# A nanobody against the helical face of CinA

The nanobody covers a largely helical surface of damage-inducible protein CinA from a Myxococcales bacterium. The patch mixes small hydrophobic side chains with acidic ones, and takes in a glycine-rich connecting loop and the start of a strand.

Target sequence: MGSVSDLALNLVRALAQRSATVTFAESCTGGLMAATLTEVAGASSVFRGSYVLYSDDEKTRVLGVGSDLIKQHGAVSEACVLALLEGLAEAHGPCYAAAVSGIAGPGGARVGKPVGTVWIAVASPRARFSRRFQFEGDRSAVRRQAVEVGFRGLTKLVHEKESPW

Starting nanobody: QVQLQESGGGLVQPGGSLRLSCAASGSSIRISQMGWYRQDPGKGRELVALIMGRWLRVYAGSVKGRFTISRDNAKNTVYLEMSSLKPEDTAVYYCNARPSIFEPNRGEFWGQGTQVTVSS

Numbering is sequential along each chain, with no antibody scheme. Every structure here is computed, and every outcome comes from comparing predicted interfaces, not from measurement. Each candidate is made from the best design so far, the incumbent, and compared with it.

## The base of CDR3 and target D68

R98V is disfavored by the calculation. In the starting design, binder R98 forms a salt bridge with D68 on a target helix. Valine is short and uncharged, so losing that pair is a plausible cause, but the model cannot place this candidate reliably and its contacts are unknown.

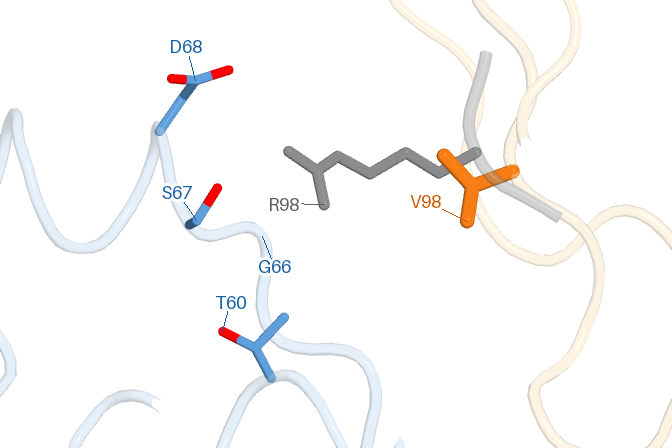
Binder R98V near target T60, G66, S67 and D68, with the old side chain gray, the new one orange and target residues blue. Only one of the repeated predictions is pictured each time, with dashes for its possible hydrogen bonds; the description keeps to bonds found in a majority of the models.

## CDR2 along the target helix

M52R leaves predicted binding about level, so the starting design stays. Binder M52 rests against target A83 and E86. Arginine lies against target G64 and E86, hydrogen bonds to the backbone of L63, G64 and A83, and forms a salt bridge with E90. Meanwhile, binder Q33 loses its hydrogen bond to the target G64 backbone. Extra polar contacts need not give a net gain, perhaps because these groups must shed water to make them.

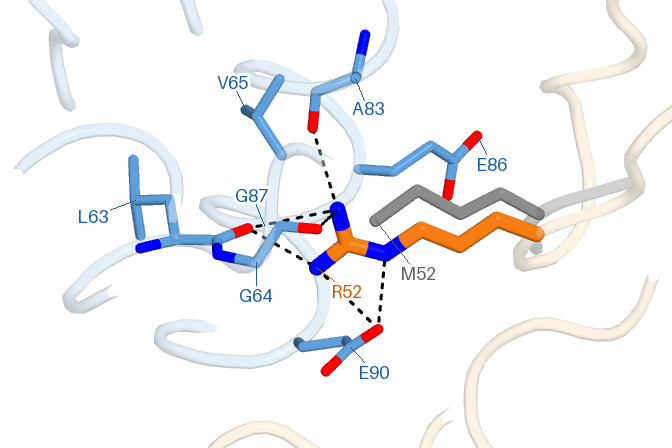
Binder M52R with target L63, G64, A83, E86 and E90.

R54E, also in CDR2, is expected to enhance affinity and is carried forward. Both side chains only graze target E86, so the contacts do not explain the gain.

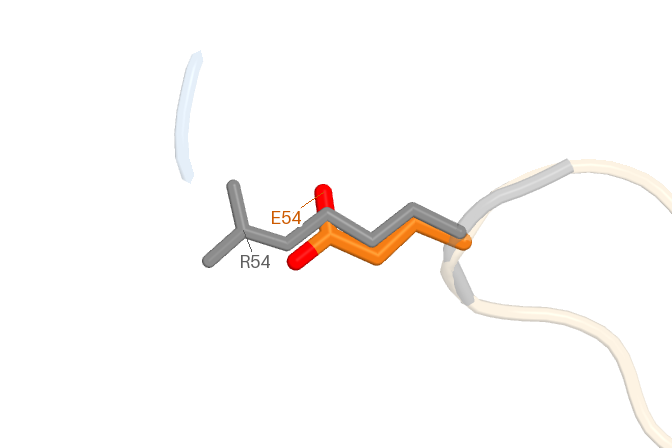
Binder R54E, with no target residue close enough to be drawn.

With L56I, the nanobody is far less likely to bind, by the model. Binder L56 sits against the hydrophobic helix residues L82 and A83 of the target. Isoleucine has the same size but branches closer to the backbone, which may spoil the fit. No dependable arrangement of the complex emerges to test that idea, and leucine stays.

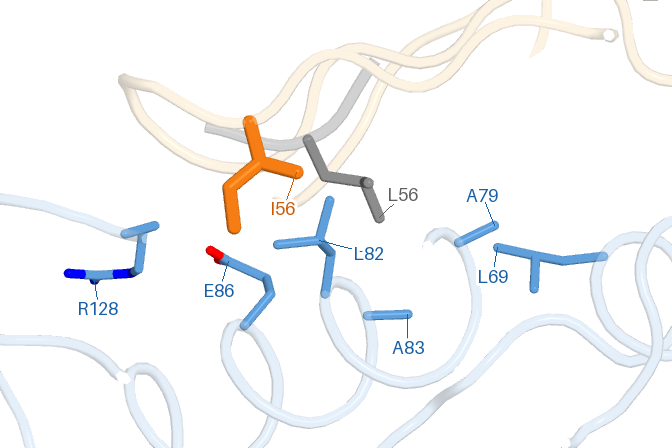
Binder L56I among target L69, A79, L82, A83, E86 and R128.

## CDR3 beside the target backbone

The calculation favors I101N, which joins R54E in the incumbent. Binder I101 touches target L63 and hydrogen bonds through its own backbone to E90. Asparagine instead bonds to the backbone of target T60 and R61, while binder R106 loses its bond to the R61 backbone. An amide suits the exposed backbone groups near a helix end, which may explain the advantage in this background.

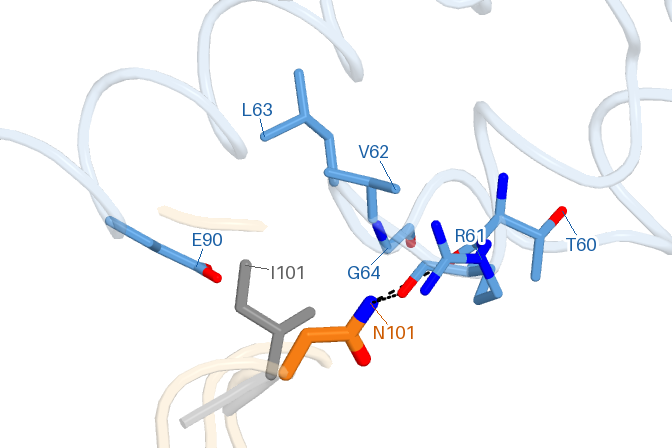
Binder I101N beside target T60, R61, V62, L63 and E90.

## The CDR2 face between loop and helices

L56I, tried on the R54E/I101N incumbent, is strongly disfavored by the calculation. This time the contacts can be read: isoleucine meets target L82 and A83 just as leucine does, but its surroundings change. Binder V58 gains contact with target L69 and Q72, while binder Q33 and L47 lose their hydrogen bonds to target G64 and Q72, respectively, and binder W55 leaves target E86. The different branching seems to shift how the whole face sits.

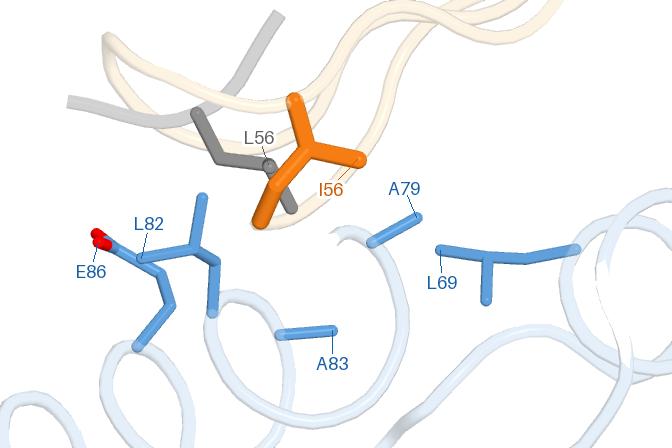
Binder L56I with target L69, A79, L82, A83 and E86.

M52R on this same incumbent is more likely to bind, by the model, and is kept. As before, methionine's contacts with target A83 and E86 give way to hydrogen bonds to the L63, G64 and A83 backbone, contact with G64 and E86, and a salt bridge to E90. Binder L47 now leans on target Q72, although binder Q33 loses its bond to target G64 and binder W55 its contact with target E86.

Arginine's long reach and multiple donors suit a site lined with carbonyls and a carboxylate. Its own contacts match the earlier attempt, however, so the benefit appears to depend on R54E, I101N or both.

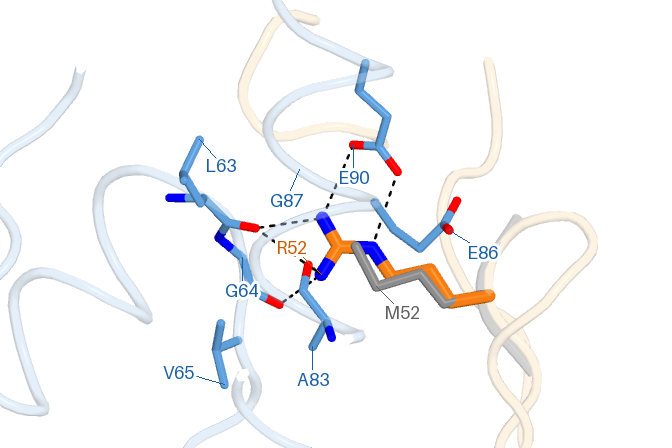
Binder M52R near target L63, G64, A83, E86 and E90.

R52Q/V58A is expected to leave affinity about unchanged and is not adopted. Glutamine keeps contact with target E86 and hydrogen bonds to E90, but lacks arginine's backbone bonds. Alanine touches target H73 without reaching A79 as valine does. Binder L50 and L56 pick up target L69 and A79, respectively, and binder W55 trades contact with target R126 for a backbone hydrogen bond to E86. These gains may offset the losses, but the two mutations cannot be judged separately.

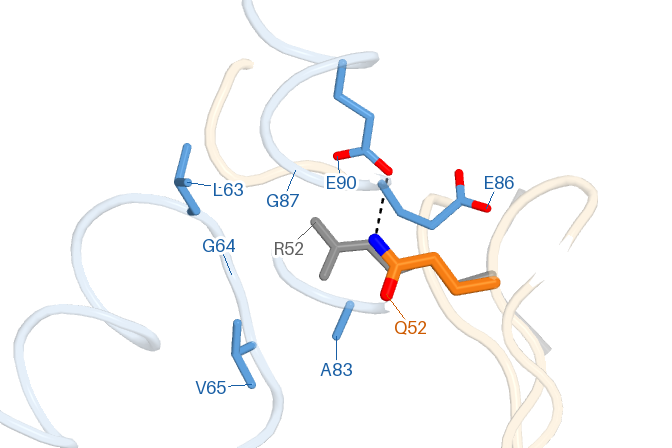
Binder R52Q with target L63, G64, A83, E86 and E90.

## CDR3 around target E90

S100D is expected to reduce affinity sharply. Binder S100 hydrogen bonds to target E90, whereas aspartate presses a negative charge against that carboxylate. Neighboring binder N101 also loses its bonds to the target T60 and R61 backbone, gaining one from its own backbone to E90. Charge repulsion that disturbs the loop is the likely cause, and serine stays.

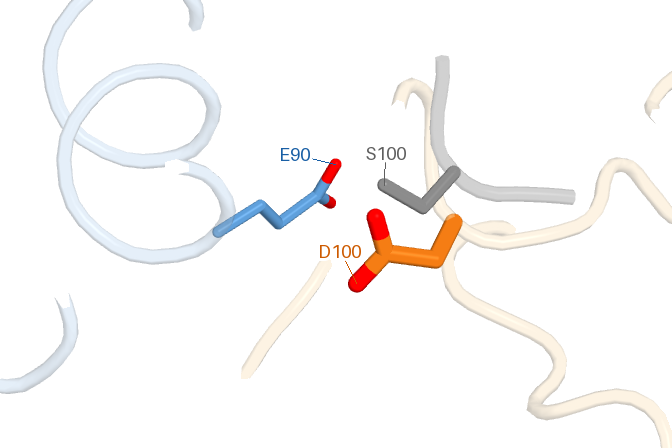
Binder S100D next to target E90.

The reversion N101I is neither favored nor disfavored by the calculation, so the incumbent retains asparagine. Its bonds to the target T60, R61 and V62 backbone are exchanged for isoleucine's contacts with L63 and E90 and a backbone bond to E90. Binder W55 and L56 gain contact with target E86. Against that, binder L47 loses packing with target Q72, binder R52 its bond to target A83, and binder F102 its contact with target E90. With R52 present, asparagine's earlier advantage is no longer apparent.

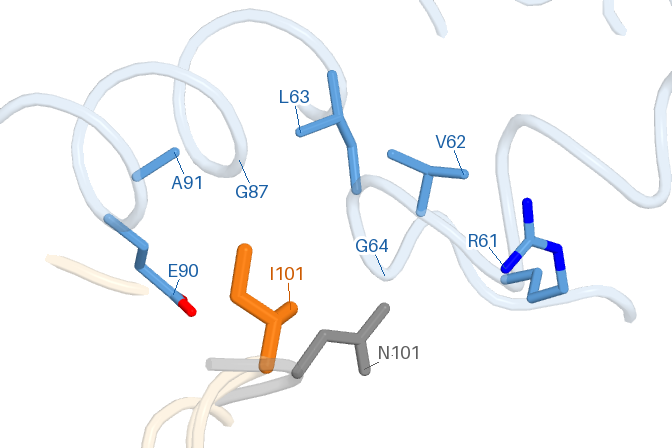
Binder N101I among target R61, V62, L63, G87, E90 and A91.

N101I/F102L is more likely to bind, by the model, and becomes the incumbent. Binder I101 gives up asparagine's hydrogen bonds, nestles against target L63, G87, E90 and A91, and bonds through its backbone to E90. Where binder F102 covers target L63, E90 and A91, leucine only brushes the latter two. Binder R106 also recovers its bond to the target R61 backbone. Since N101I alone is neutral, F102L appears to make the difference in this pairing, perhaps by leaving isoleucine room to settle.

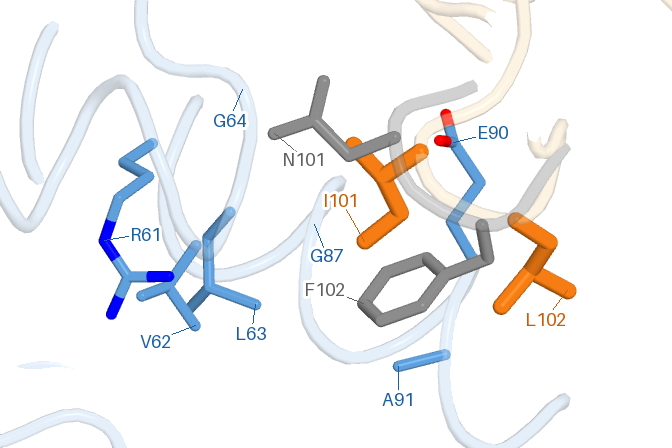
Binder N101I/F102L with target R61, L63, G87, E90 and A91.

## CDR2 near target H73

The calculation disfavors V58M. Methionine keeps valine's contacts with target H73 and A79 and adds L69, while binder W55 gains a backbone bond to target E86. However, binder L47 loses its backbone bond to target Q72, and binder W55 and L56 part from target R126 and L82, respectively. The longer side chain may win its extra contact by displacing its neighbors.

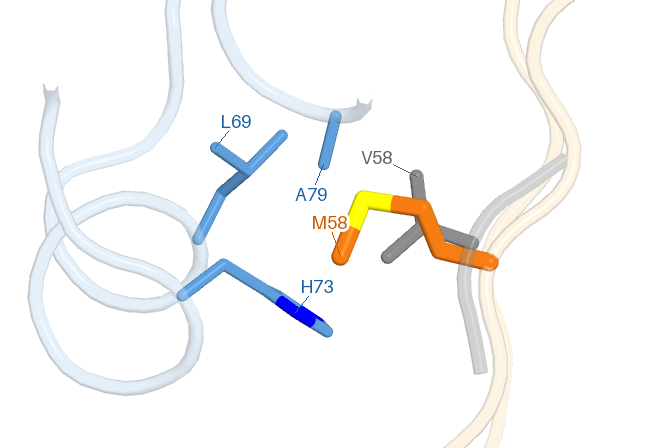
Binder V58M beside target L69, H73 and A79.

## The CDR3 rim near target A91

L102D makes binding less likely, by the model. Binder leucine lightly touches target E90 and A91, and aspartate only skims E90. With so little contact, the cause is uncertain, although a negative charge near that glutamate is probably unhelpful.

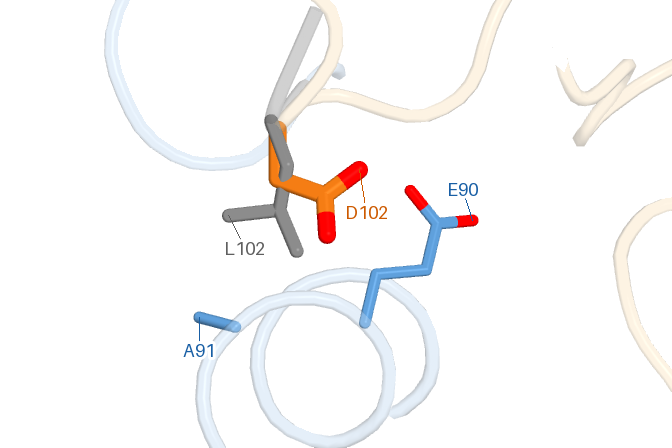
Binder L102D near target E90 and A91.

L102Y is expected to reduce affinity, so leucine remains. Tyrosine makes firmer contact with target A91, but binder I101 loses contact with target G87. Together with the phenylalanine result, this suggests that an aromatic ring here hinders the neighboring isoleucine.

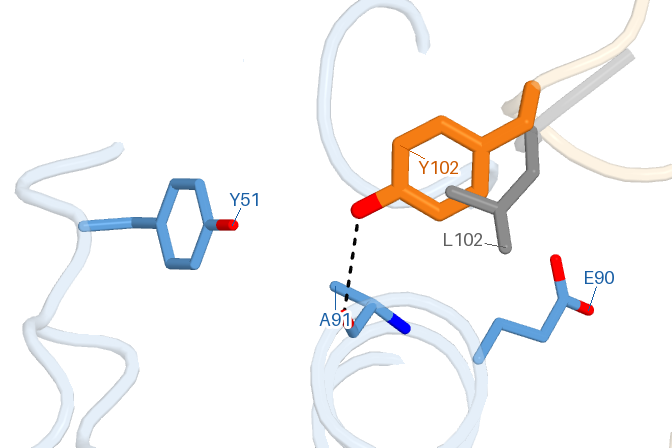
Binder L102Y with target Y51, E90 and A91.

## The CDR2 flanks and CDR1

L50F/Y59F is about as likely to bind as the incumbent, by the model, and is not kept. Binder F50 turns a glancing contact with target L69 into a fuller one, while position 59 stays at the fringe of target H73. Binder Y37 and V58 lose packing against target D68 and A79, respectively, and binder L47 loses its backbone bond to target Q72. The changes may cancel, and neither mutation is tested alone.

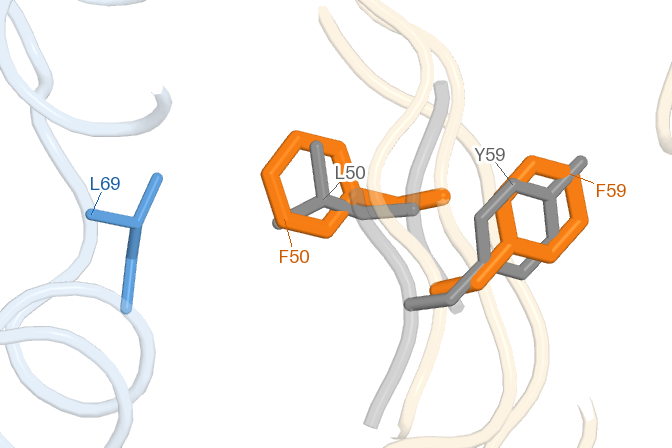
Binder L50F/Y59F with target L69.

S32Y, in CDR1, is heavily disfavored by the calculation. Binder S32 hydrogen bonds to target E90, whereas tyrosine finds no consistent partner on the target. Both carry a hydroxyl, but the ring probably holds it too far out to make the same bond.

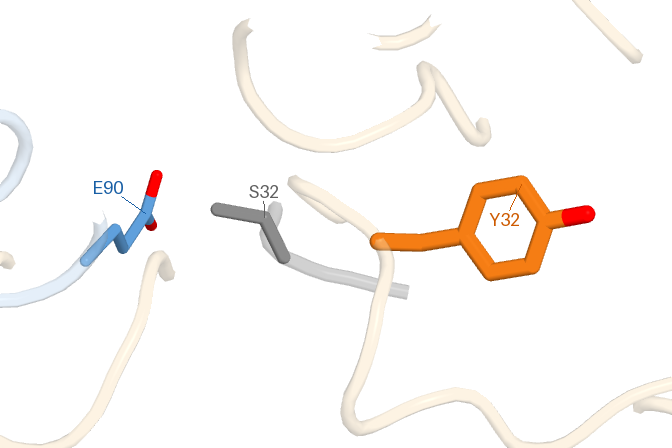
Binder S32Y near target E90.

## The interface as a whole

The best design is the starting nanobody with M52R/R54E/F102L, position 101 having returned to isoleucine. It is far more likely to bind than the start, by the model, and its interface is predicted with confidence.

Final nanobody: QVQLQESGGGLVQPGGSLRLSCAASGSSIRISQMGWYRQDPGKGRELVALIRGEWLRVYAGSVKGRFTISRDNAKNTVYLEMSSLKPEDTAVYYCNARPSILEPNRGEFWGQGTQVTVSS

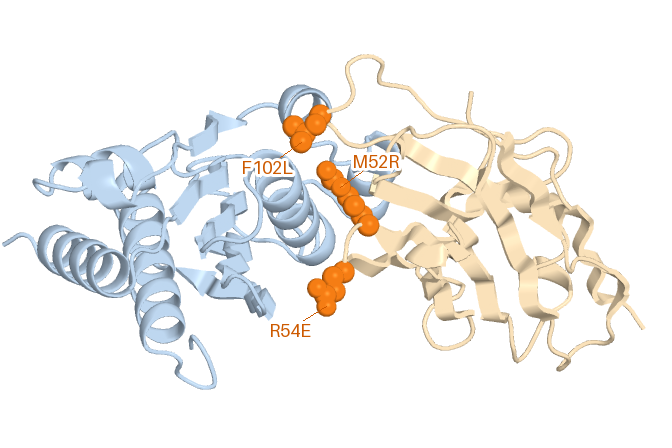
The final complex, with the target pale blue, the binder pale orange and side chains that differ from the start as orange spheres.

The predictions favor hydrogen bond donors and positive charges facing the target's acids. Target E90 is met by binder S32, R52 and the I101 backbone, and target D68 by binder Y37 and R98. Binder R52 also ties the target's loop and helix backbone together, although its advantage depends on the surrounding sequence. Glutamate is preferred to arginine at binder position 54, for reasons the contacts do not reveal.

At the binder's hydrophobic positions, the predictions favor fit over bulk: leucine at 56 against target L82 and A83, a compact valine at 58 against target H73 and A79, and isoleucine at 101 paired with leucine at 102. They argue against acidic side chains at binder positions 100 and 102, tyrosine at 32, an aromatic ring at 102 beside I101, isoleucine at 56, methionine at 58, and replacing the salt-bridging R98 with valine.